A binder for this site on an HTH marR-type domain-containing protein from Thermofilum sp. NZ13 faces a mixed surface. Helices present leucine and tyrosine side chains among charged residues, and a neighbouring loop adds a lysine. The chemical problem is to cover the nonpolar groups while leaving the polar ones with water or a suitable partner.

Target sequence: MASVSGEGEGGGAEELWFMERRHILVLLYLYREGMAIKSELRSLLKGDSIYVERVIMDLEERGLVREKQAGRRTRIFTLTDKGREVAELLDKLARKMAGEASQ

Starting nanobody (VHH): QVQLVESGGGSVQAGGSLRLSCAASGNTDSIYTYGWFRQAPGKEREGVAALRTINGRTYYADSVKGRFTVSLDNAKNTVYLQMNSLKPEDTALYYCAAGTTFIFGNPLLPSVYDYWGQGTQVTVSA

Computed backbone of the complex, before any changes:
């Protein structure tokens, strides 16, 4: 049961089911911009702070995003190495979809 | 729904300046990108400048870099295009545009934008 390839534990596809529009936006934003403070992520998601915290938590729990304290009041979010790899794949997929979506 | 109304167009001599305004109303909280486009008779519409609302990042066509500046007044939901050192080739109908989908591609492409104003004429005489 656990001897499946290293690309998907627990059936592979289920590892992706957490990923909603908001998670994709945060991953791609951090990939393009390098980092963000929380207010930028709130503006990106157009939601209340509860939604933003949940999205960040989902990404952190999966090792895709990390938080860095730059000072007492500054929370900076960046991609982990794993997060960068995932975001790169999402970026490639998004670029392909954009070309096909123009059809 | 978003509505966009441009103003500030007019006639000016080469070397002069104009400031265009675009007042946005309606569901403006949904706007990720404002853009300015222009179209001269017989030519294709082209992107001139754009601004992302979440970080203030700006983008310019090569033909206007250093001469045009896009800015946003969030309190008034108004985006501006300051046009300096105007040339006769800047003569065109200028359109304001707003996009409500965040995009990572080139914001100077019209396909990025969902909403458009009716345009304001800028005429630059030699």

Structures and binding outcomes alike are a model's predictions for each variant, not measurements. Numbering runs sequentially along each chain and follows no antibody convention.

The starting nanobody, which is the first working design, uses all three binding loops. CDR1 meets target Leu44 and Lys46, CDR2 lies against target Tyr29, Glu33, Ser43 and Leu44, and CDR3 covers target Leu25, Leu28, Tyr29, Arg32 and Leu44.

## Variant 1: positions 30 and 103

Introduced into this binder, Ser30→Asn/Ile103→Lys is a predicted setback for binding. Ser30 in CDR1 only grazes target Lys46, and Ile103 in CDR3 has no lasting partner. The variant cannot be placed reliably on the target, which such sparse contacts do not explain.

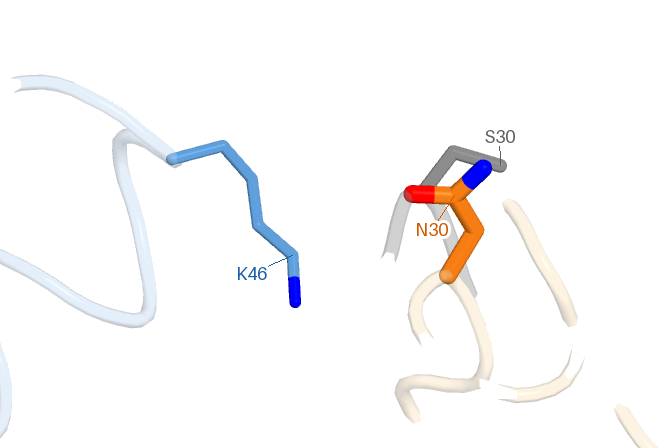
Ser30→Asn beside target Lys46, with the old side chain gray, the new one orange and the target blue. Here and below, any dashes link polar atoms that lie close in one sampled model; the description keeps to bonds found in a majority of the models.

## Variant 2: positions 52 and 104

The model classes Arg52→Lys/Phe104→Lys as affinity-reducing. Arg52 in CDR2 merely brushes target Glu33, whereas Phe104 in CDR3 rests on target Leu25, Leu28, Tyr29 and Arg32. No dependable complex emerges. A positive charge among leucines and beside an arginine is a plausible cause, although the two changes cannot be separated.

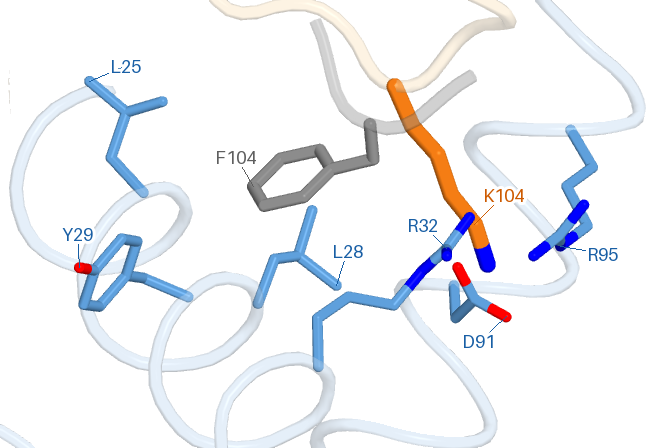
Phe104→Lys, laid onto the earlier design's pose, with target Leu25, Leu28, Tyr29 and Arg32.

## Variant 3: position 103

By the model's reckoning, the Ile103→Lys variant is about as good a binder as the working design. Neither residue holds a steady contact with the target, which may be why the charge is tolerated. This points to Asn30 as the likelier liability in variant 1. The starting sequence remains the working design.

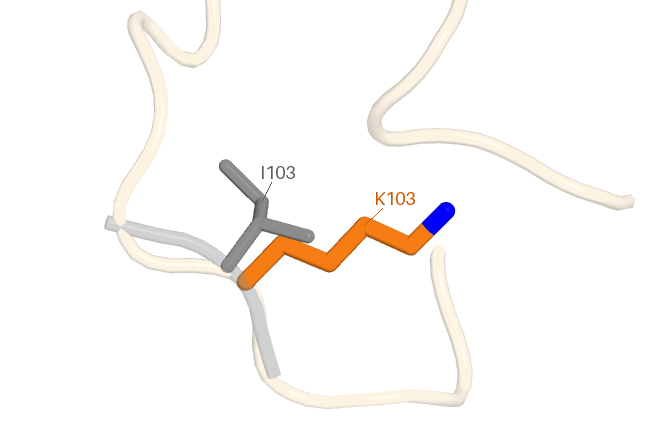
Ile103→Lys, with no target residue near enough to be drawn.

## Variant 4: positions 29 and 30

With Asp29→Thr/Ser30→Tyr in place, the binder is predicted to underperform the working design. The backbone of binder Asp29 hydrogen-bonds to target Lys46, with Ser30 at the fringe of that contact. The variant's placement is uncertain. Either new side chain might disturb the shape of CDR1, but the contacts offer no clear reason.

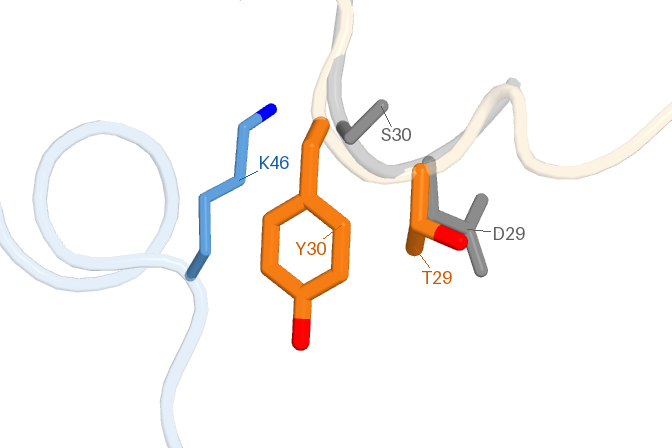
Asp29→Thr/Ser30→Tyr, laid onto the earlier design's pose, beside target Lys46.

## Variant 5: positions 32 and 102

Carrying Tyr32→Leu/Phe102→Arg, the modelled binder appears weaker than the working design. Tyr32 in CDR1 lies against target Leu44 and Lys46 and hydrogen-bonds to the Leu44 backbone, while Phe102 in CDR3 covers target Tyr29 and Leu44. The variant finds no settled position. Leucine lacks a hydroxyl and arginine brings charge to a largely nonpolar patch, so either could be responsible.

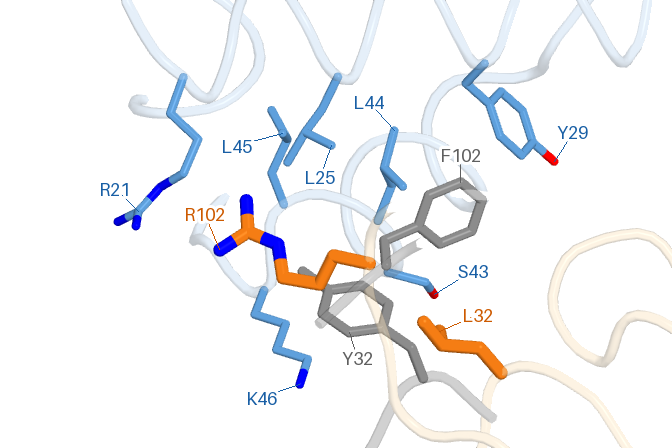
Tyr32→Leu/Phe102→Arg with target residues including Leu25, Tyr29, Leu44 and Lys46.

## Variant 6: positions 54 and 103

From what the model says, Ile54→Val/Ile103→Lys likely enhances binding. In CDR2, Val54 keeps the isoleucine's contacts with target Tyr29, Ser43 and Leu44 and adds Glu40. Lys103 still has no steady partner and is neutral alone, so the valine probably supplies the gain, perhaps because a side chain shorter by one carbon seats more closely. Both changes enter the working design.

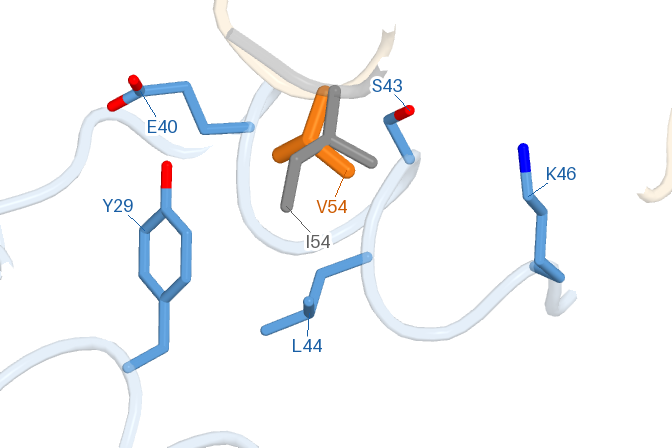
Ile54→Val among target Tyr29, Glu40, Ser43, Leu44 and Lys46.

## Variant 7: positions 32 and 104

Introduced together, Tyr32→Phe/Phe104→Leu are a large setback for predicted binding. Binder position 32 loses the hydroxyl that can bond to the backbone of target Leu44, and position 104 loses the ring lying on target Leu25, Leu28, Tyr29 and Arg32. Without a trustworthy structure or either change alone, the cost cannot be apportioned.

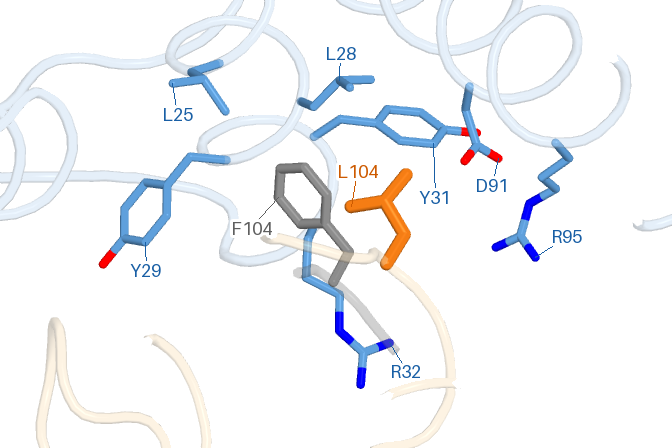
Phe104→Leu with target residues including Leu25, Leu28, Tyr29 and Arg32.

## Variant 8: positions 32 and 102

The computed classification of Tyr32→Ile/Phe102→Tyr is strongly affinity-reducing. Isoleucine cannot reproduce the tyrosine's hydrogen bond to target Leu44. Binder Phe102, now against target Leu25, Tyr29 and Leu44, acquires a hydroxyl that may be costly to bury. Both explanations are tentative, since the variant has no well-defined binding mode.

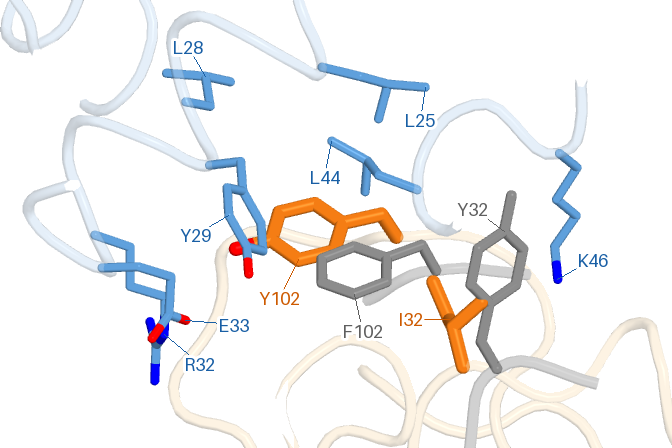
Tyr32→Ile/Phe102→Tyr with target residues including Leu25, Tyr29, Leu44 and Lys46.

## Variant 9: positions 54 and 112

By the model's reckoning, Val54→Ile/Val112→Ile gives a far weaker binder than the working design. Binder Val54 fits among target Tyr29, Glu40, Ser43 and Leu44, while Val112 in CDR3 makes no regular contact. Restoring Ile54 presumably surrenders the earlier gain, but does not explain why the variant has no reliable placement, since variant 3 accommodates it. Ile112 may act indirectly through loop shape.

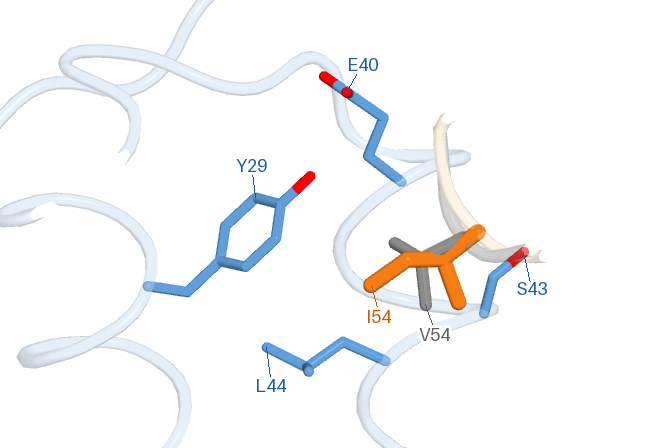
Val54→Ile among target Tyr29, Glu40, Ser43 and Leu44.

## Variant 10: position 104

With Phe104→Met in place, the binder is predicted to outperform the working design by a wide margin. Methionine keeps the packing against target Leu28 and Arg32 and reaches Asp91, while giving up target Leu25 and Tyr29 and this position's backbone hydrogen bond to Arg32.

Other binder residues gain contacts: Phe102 extends to target Leu28, Asn55 hydrogen-bonds to target Glu33, and Arg52 settles against target Arg32. A flexible, unbranched side chain plausibly lets CDR2 and CDR3 fit better than a rigid ring does. Met104 is carried forward.

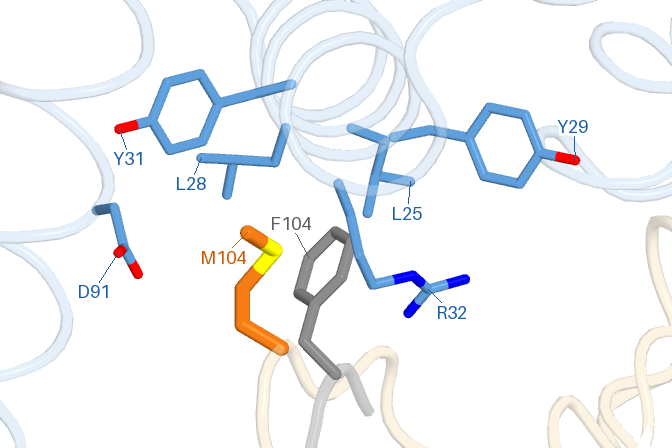
Phe104→Met with target Leu25, Leu28, Tyr29, Tyr31, Arg32 and Asp91.

## Variant 11: position 54

With Val54→Thr, the modelled binder appears to fall far short of the working design. Threonine has nearly the shape of valine, stays against target Tyr29, Ser43 and Leu44, and even hydrogen-bonds to that tyrosine. However, it loses target Glu40. Binder Arg52 also parts from target Arg32, binder Phe102 from target Leu25, and a backbone hydrogen bond now linking binder Lys103 to target Arg32 disappears. Satisfying the new hydroxyl may shift the binder at the expense of the wider interface.

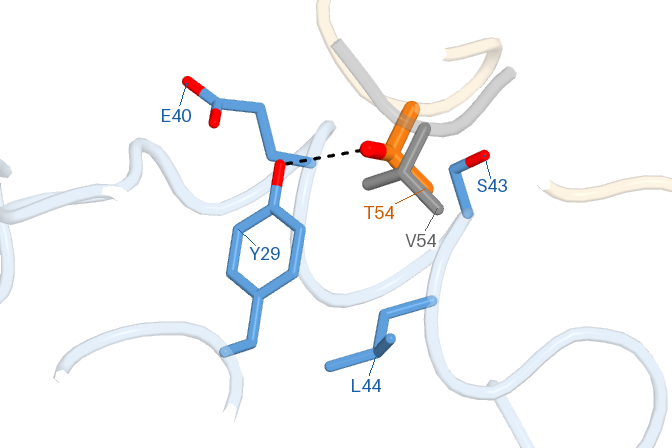
Val54→Thr among target Tyr29, Glu40, Ser43 and Leu44.

## Variant 12: positions 102 and 104

According to the model, Phe102→Asp/Met104→Leu likely diminishes binding greatly. Binder Phe102 by now spans target Leu25, Leu28, Tyr29, Arg32 and Leu44, and Met104 reaches from target Leu28 to Asp91. No convincing complex forms. Burying a carboxylate among leucines should be costly, though the branched leucine at 104 may contribute too.

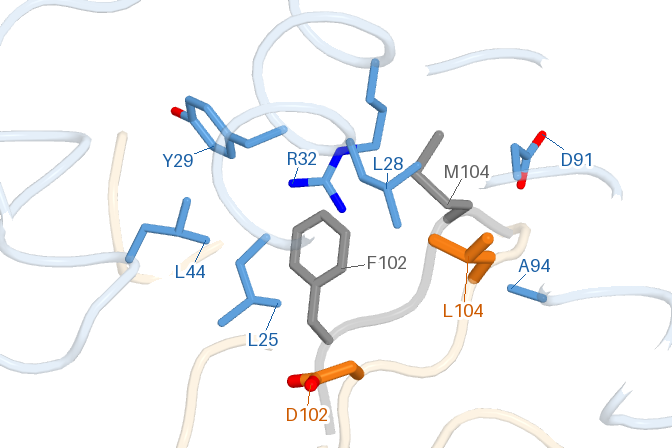
Phe102→Asp/Met104→Leu, laid onto the earlier design's pose, with target Leu25, Leu28, Tyr29, Arg32, Leu44 and Asp91.

## Variant 13: position 54

Introduced into this binder, Val54→Leu is a major predicted setback. The valine's fit among target Tyr29, Glu40, Ser43 and Leu44 gives way to an uncertain arrangement. Leucine is also nonpolar, so length or branching is the probable fault. Taken with isoleucine and threonine, it suggests that this position needs a side chain both compact and nonpolar.

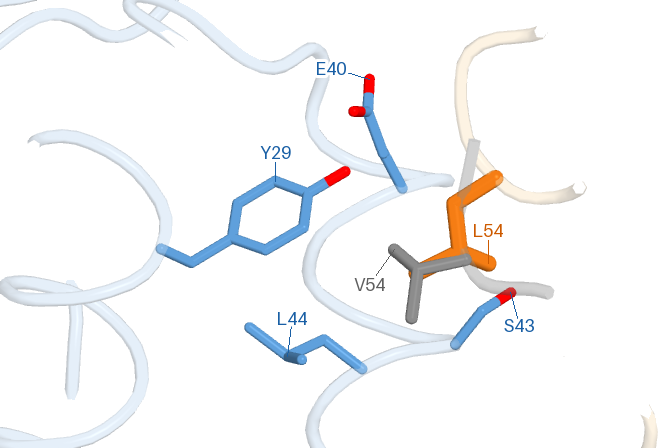
Val54→Leu among target Tyr29, Glu40, Ser43 and Leu44.

## Variant 14: positions 57 and 104

The prediction classes Arg57→Lys/Met104→Gln as sharply affinity-reducing. Arg57 in CDR2 forms a salt bridge with target Glu33, and binder Met104 lies along target Leu28, Arg32 and Asp91. The variant's contacts are unresolved. Lysine keeps the charge with less reach, while glutamine keeps roughly the length but is polar, and either difference could matter.

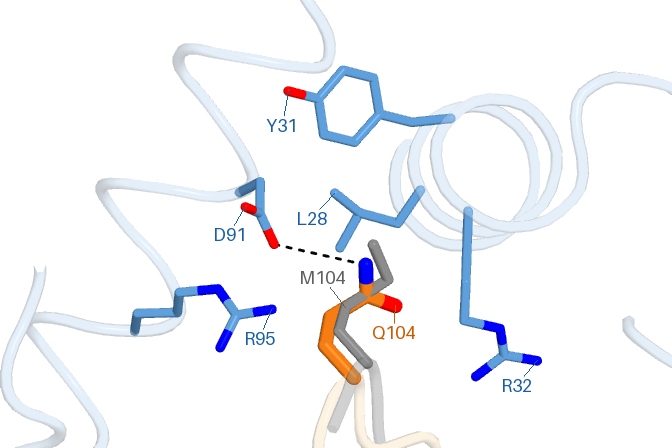
Met104→Gln with target Leu28, Tyr31, Arg32, Asp91 and Arg95.

## Variant 15: position 55

By the model's estimate, the Asn55→Ile variant binds far more weakly than the working design. Asn55 in CDR2 hydrogen-bonds to target Tyr29 and Glu33 and touches Glu40. With isoleucine, the binder has no secure placement. A hydrocarbon side chain probably screens these polar groups from water while offering them no partner.

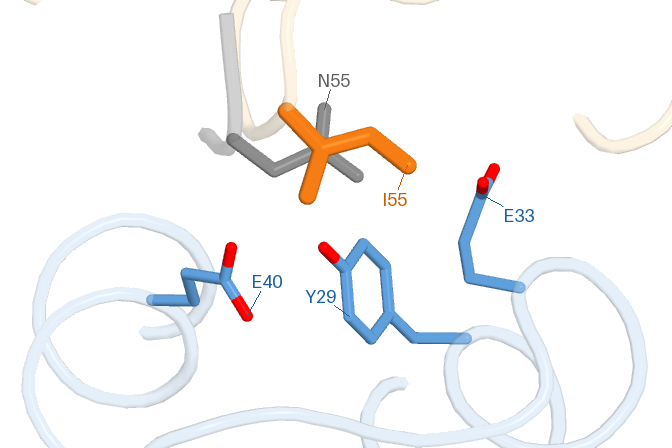
Asn55→Ile with target Tyr29, Glu33 and Glu40.

## Variant 16: positions 32 and 104

With Tyr32→Phe/Met104→Phe in place, the binder is expected to underperform the working design severely. Restoring Phe104 presumably forfeits the methionine's advantage near target Leu28 and Asp91. Yet variant 6 has a defined binding mode and this one does not, and they differ only by the hydroxyl of binder Tyr32. That implicates its hydrogen bond to the backbone of target Leu44.

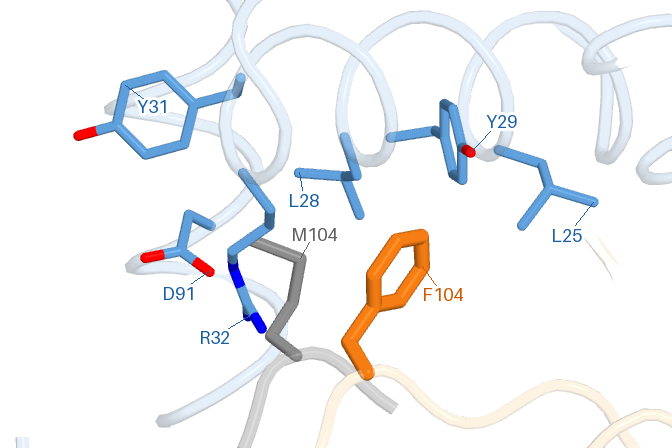
Met104→Phe with target Leu25, Leu28, Tyr29, Tyr31, Arg32 and Asp91.

## Variant 17: positions 29 and 52

With Asp29→Tyr/Arg52→Gly in place, the modelled binder appears to outbind the working design. The binder's new Tyr29 retains the backbone hydrogen bond to target Lys46, adds a bond to that lysine's own backbone, and lies against it. Binder Gly52 makes no steady contact, so the packing of Arg52 against target Arg32 is lost, but so is a close approach of like charges. Better CDR1 contact, relief of repulsion or both could explain the gain. Both changes are kept.

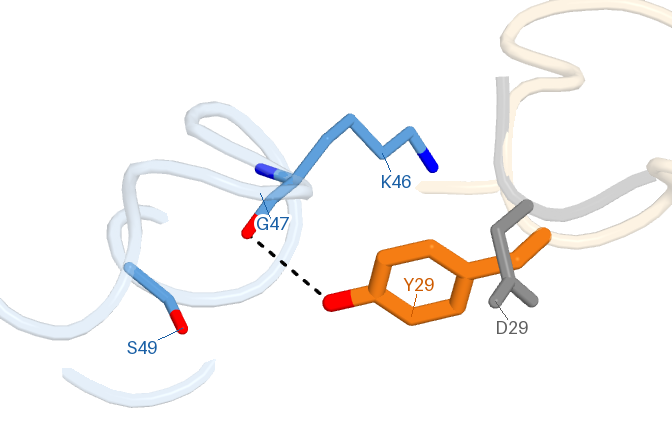
Asp29→Tyr beside target Lys46, Gly47 and Ser49.

## Variant 18: position 32

From what the model says, Tyr32→Ile likely weakens binding greatly. The binder's tyrosine covers target Leu44 and Lys46 and bonds to the Leu44 backbone, and without it no reliable complex is found. This single change isolates the position, where isoleucine probably fails because it supplies neither the flat ring nor the hydroxyl. Tyr32 stays.

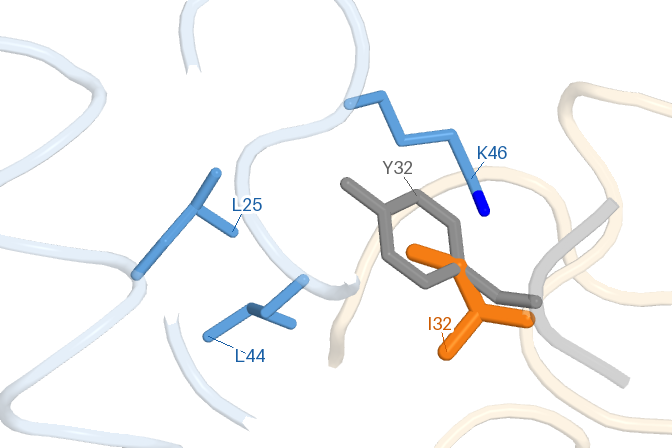
Tyr32→Ile with target Leu25, Leu44 and Lys46.

## The resulting design

The best design overall is variant 17, which carries Asp29→Tyr/Arg52→Gly/Ile54→Val/Ile103→Lys/Phe104→Met. Its interface is confidently modelled, and its predicted binding is far better than that of the starting nanobody.

Final sequence: QVQLVESGGGSVQAGGSLRLSCAASGNTYSIYTYGWFRQAPGKEREGVAALGTVNGRTYYADSVKGRFTVSLDNAKNTVYLQMNSLKPEDTALYYCAAGTTFKMGNPLLPSVYDYWGQGTQVTVSA

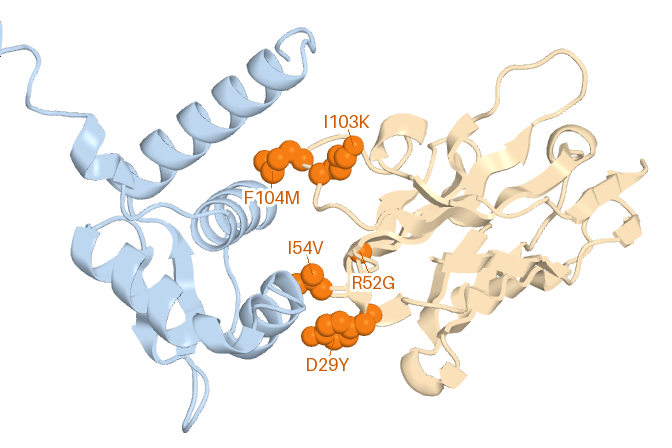
The whole final complex, with the target pale blue, the binder pale orange and the side chains that differ from the start as orange spheres.

## What this target wants

In CDR3, the predictions favor a nonpolar ring at binder position 102, covering target Leu25, Leu28, Tyr29, Arg32 and Leu44, although this phenylalanine is only ever replaced alongside another change. Beside it they favor a flexible methionine at 104, which in the final design meets target Leu28, Tyr31, Arg32 and Asp91. Binder position 103 contributes through its backbone and tolerates lysine.

In CDR2, they favor a compact, nonpolar valine at 54 next to a polar asparagine at 55 that hydrogen-bonds to target Tyr29 and Glu33. Binder Arg57 supplies a salt bridge to the same glutamate. In CDR1, Tyr32 appears to anchor the loop on target Leu44 and Lys46 through both ring and hydroxyl. Tyrosine at binder position 29 and glycine at 52 are favored as a pair, adding contact with target Lys46 and removing a positive charge near target Arg32.

The predictions argue against extra bulk or polarity at binder position 54 and against exchanging the hydrogen-bonding side chains at 32 and 55 for hydrocarbon. On the weaker evidence of paired changes, they also disfavor charged or polar groups at 102 and 104. Even near matches, such as threonine for valine, can be costly here, so a new hydrogen bond has to be weighed against the contacts lost elsewhere.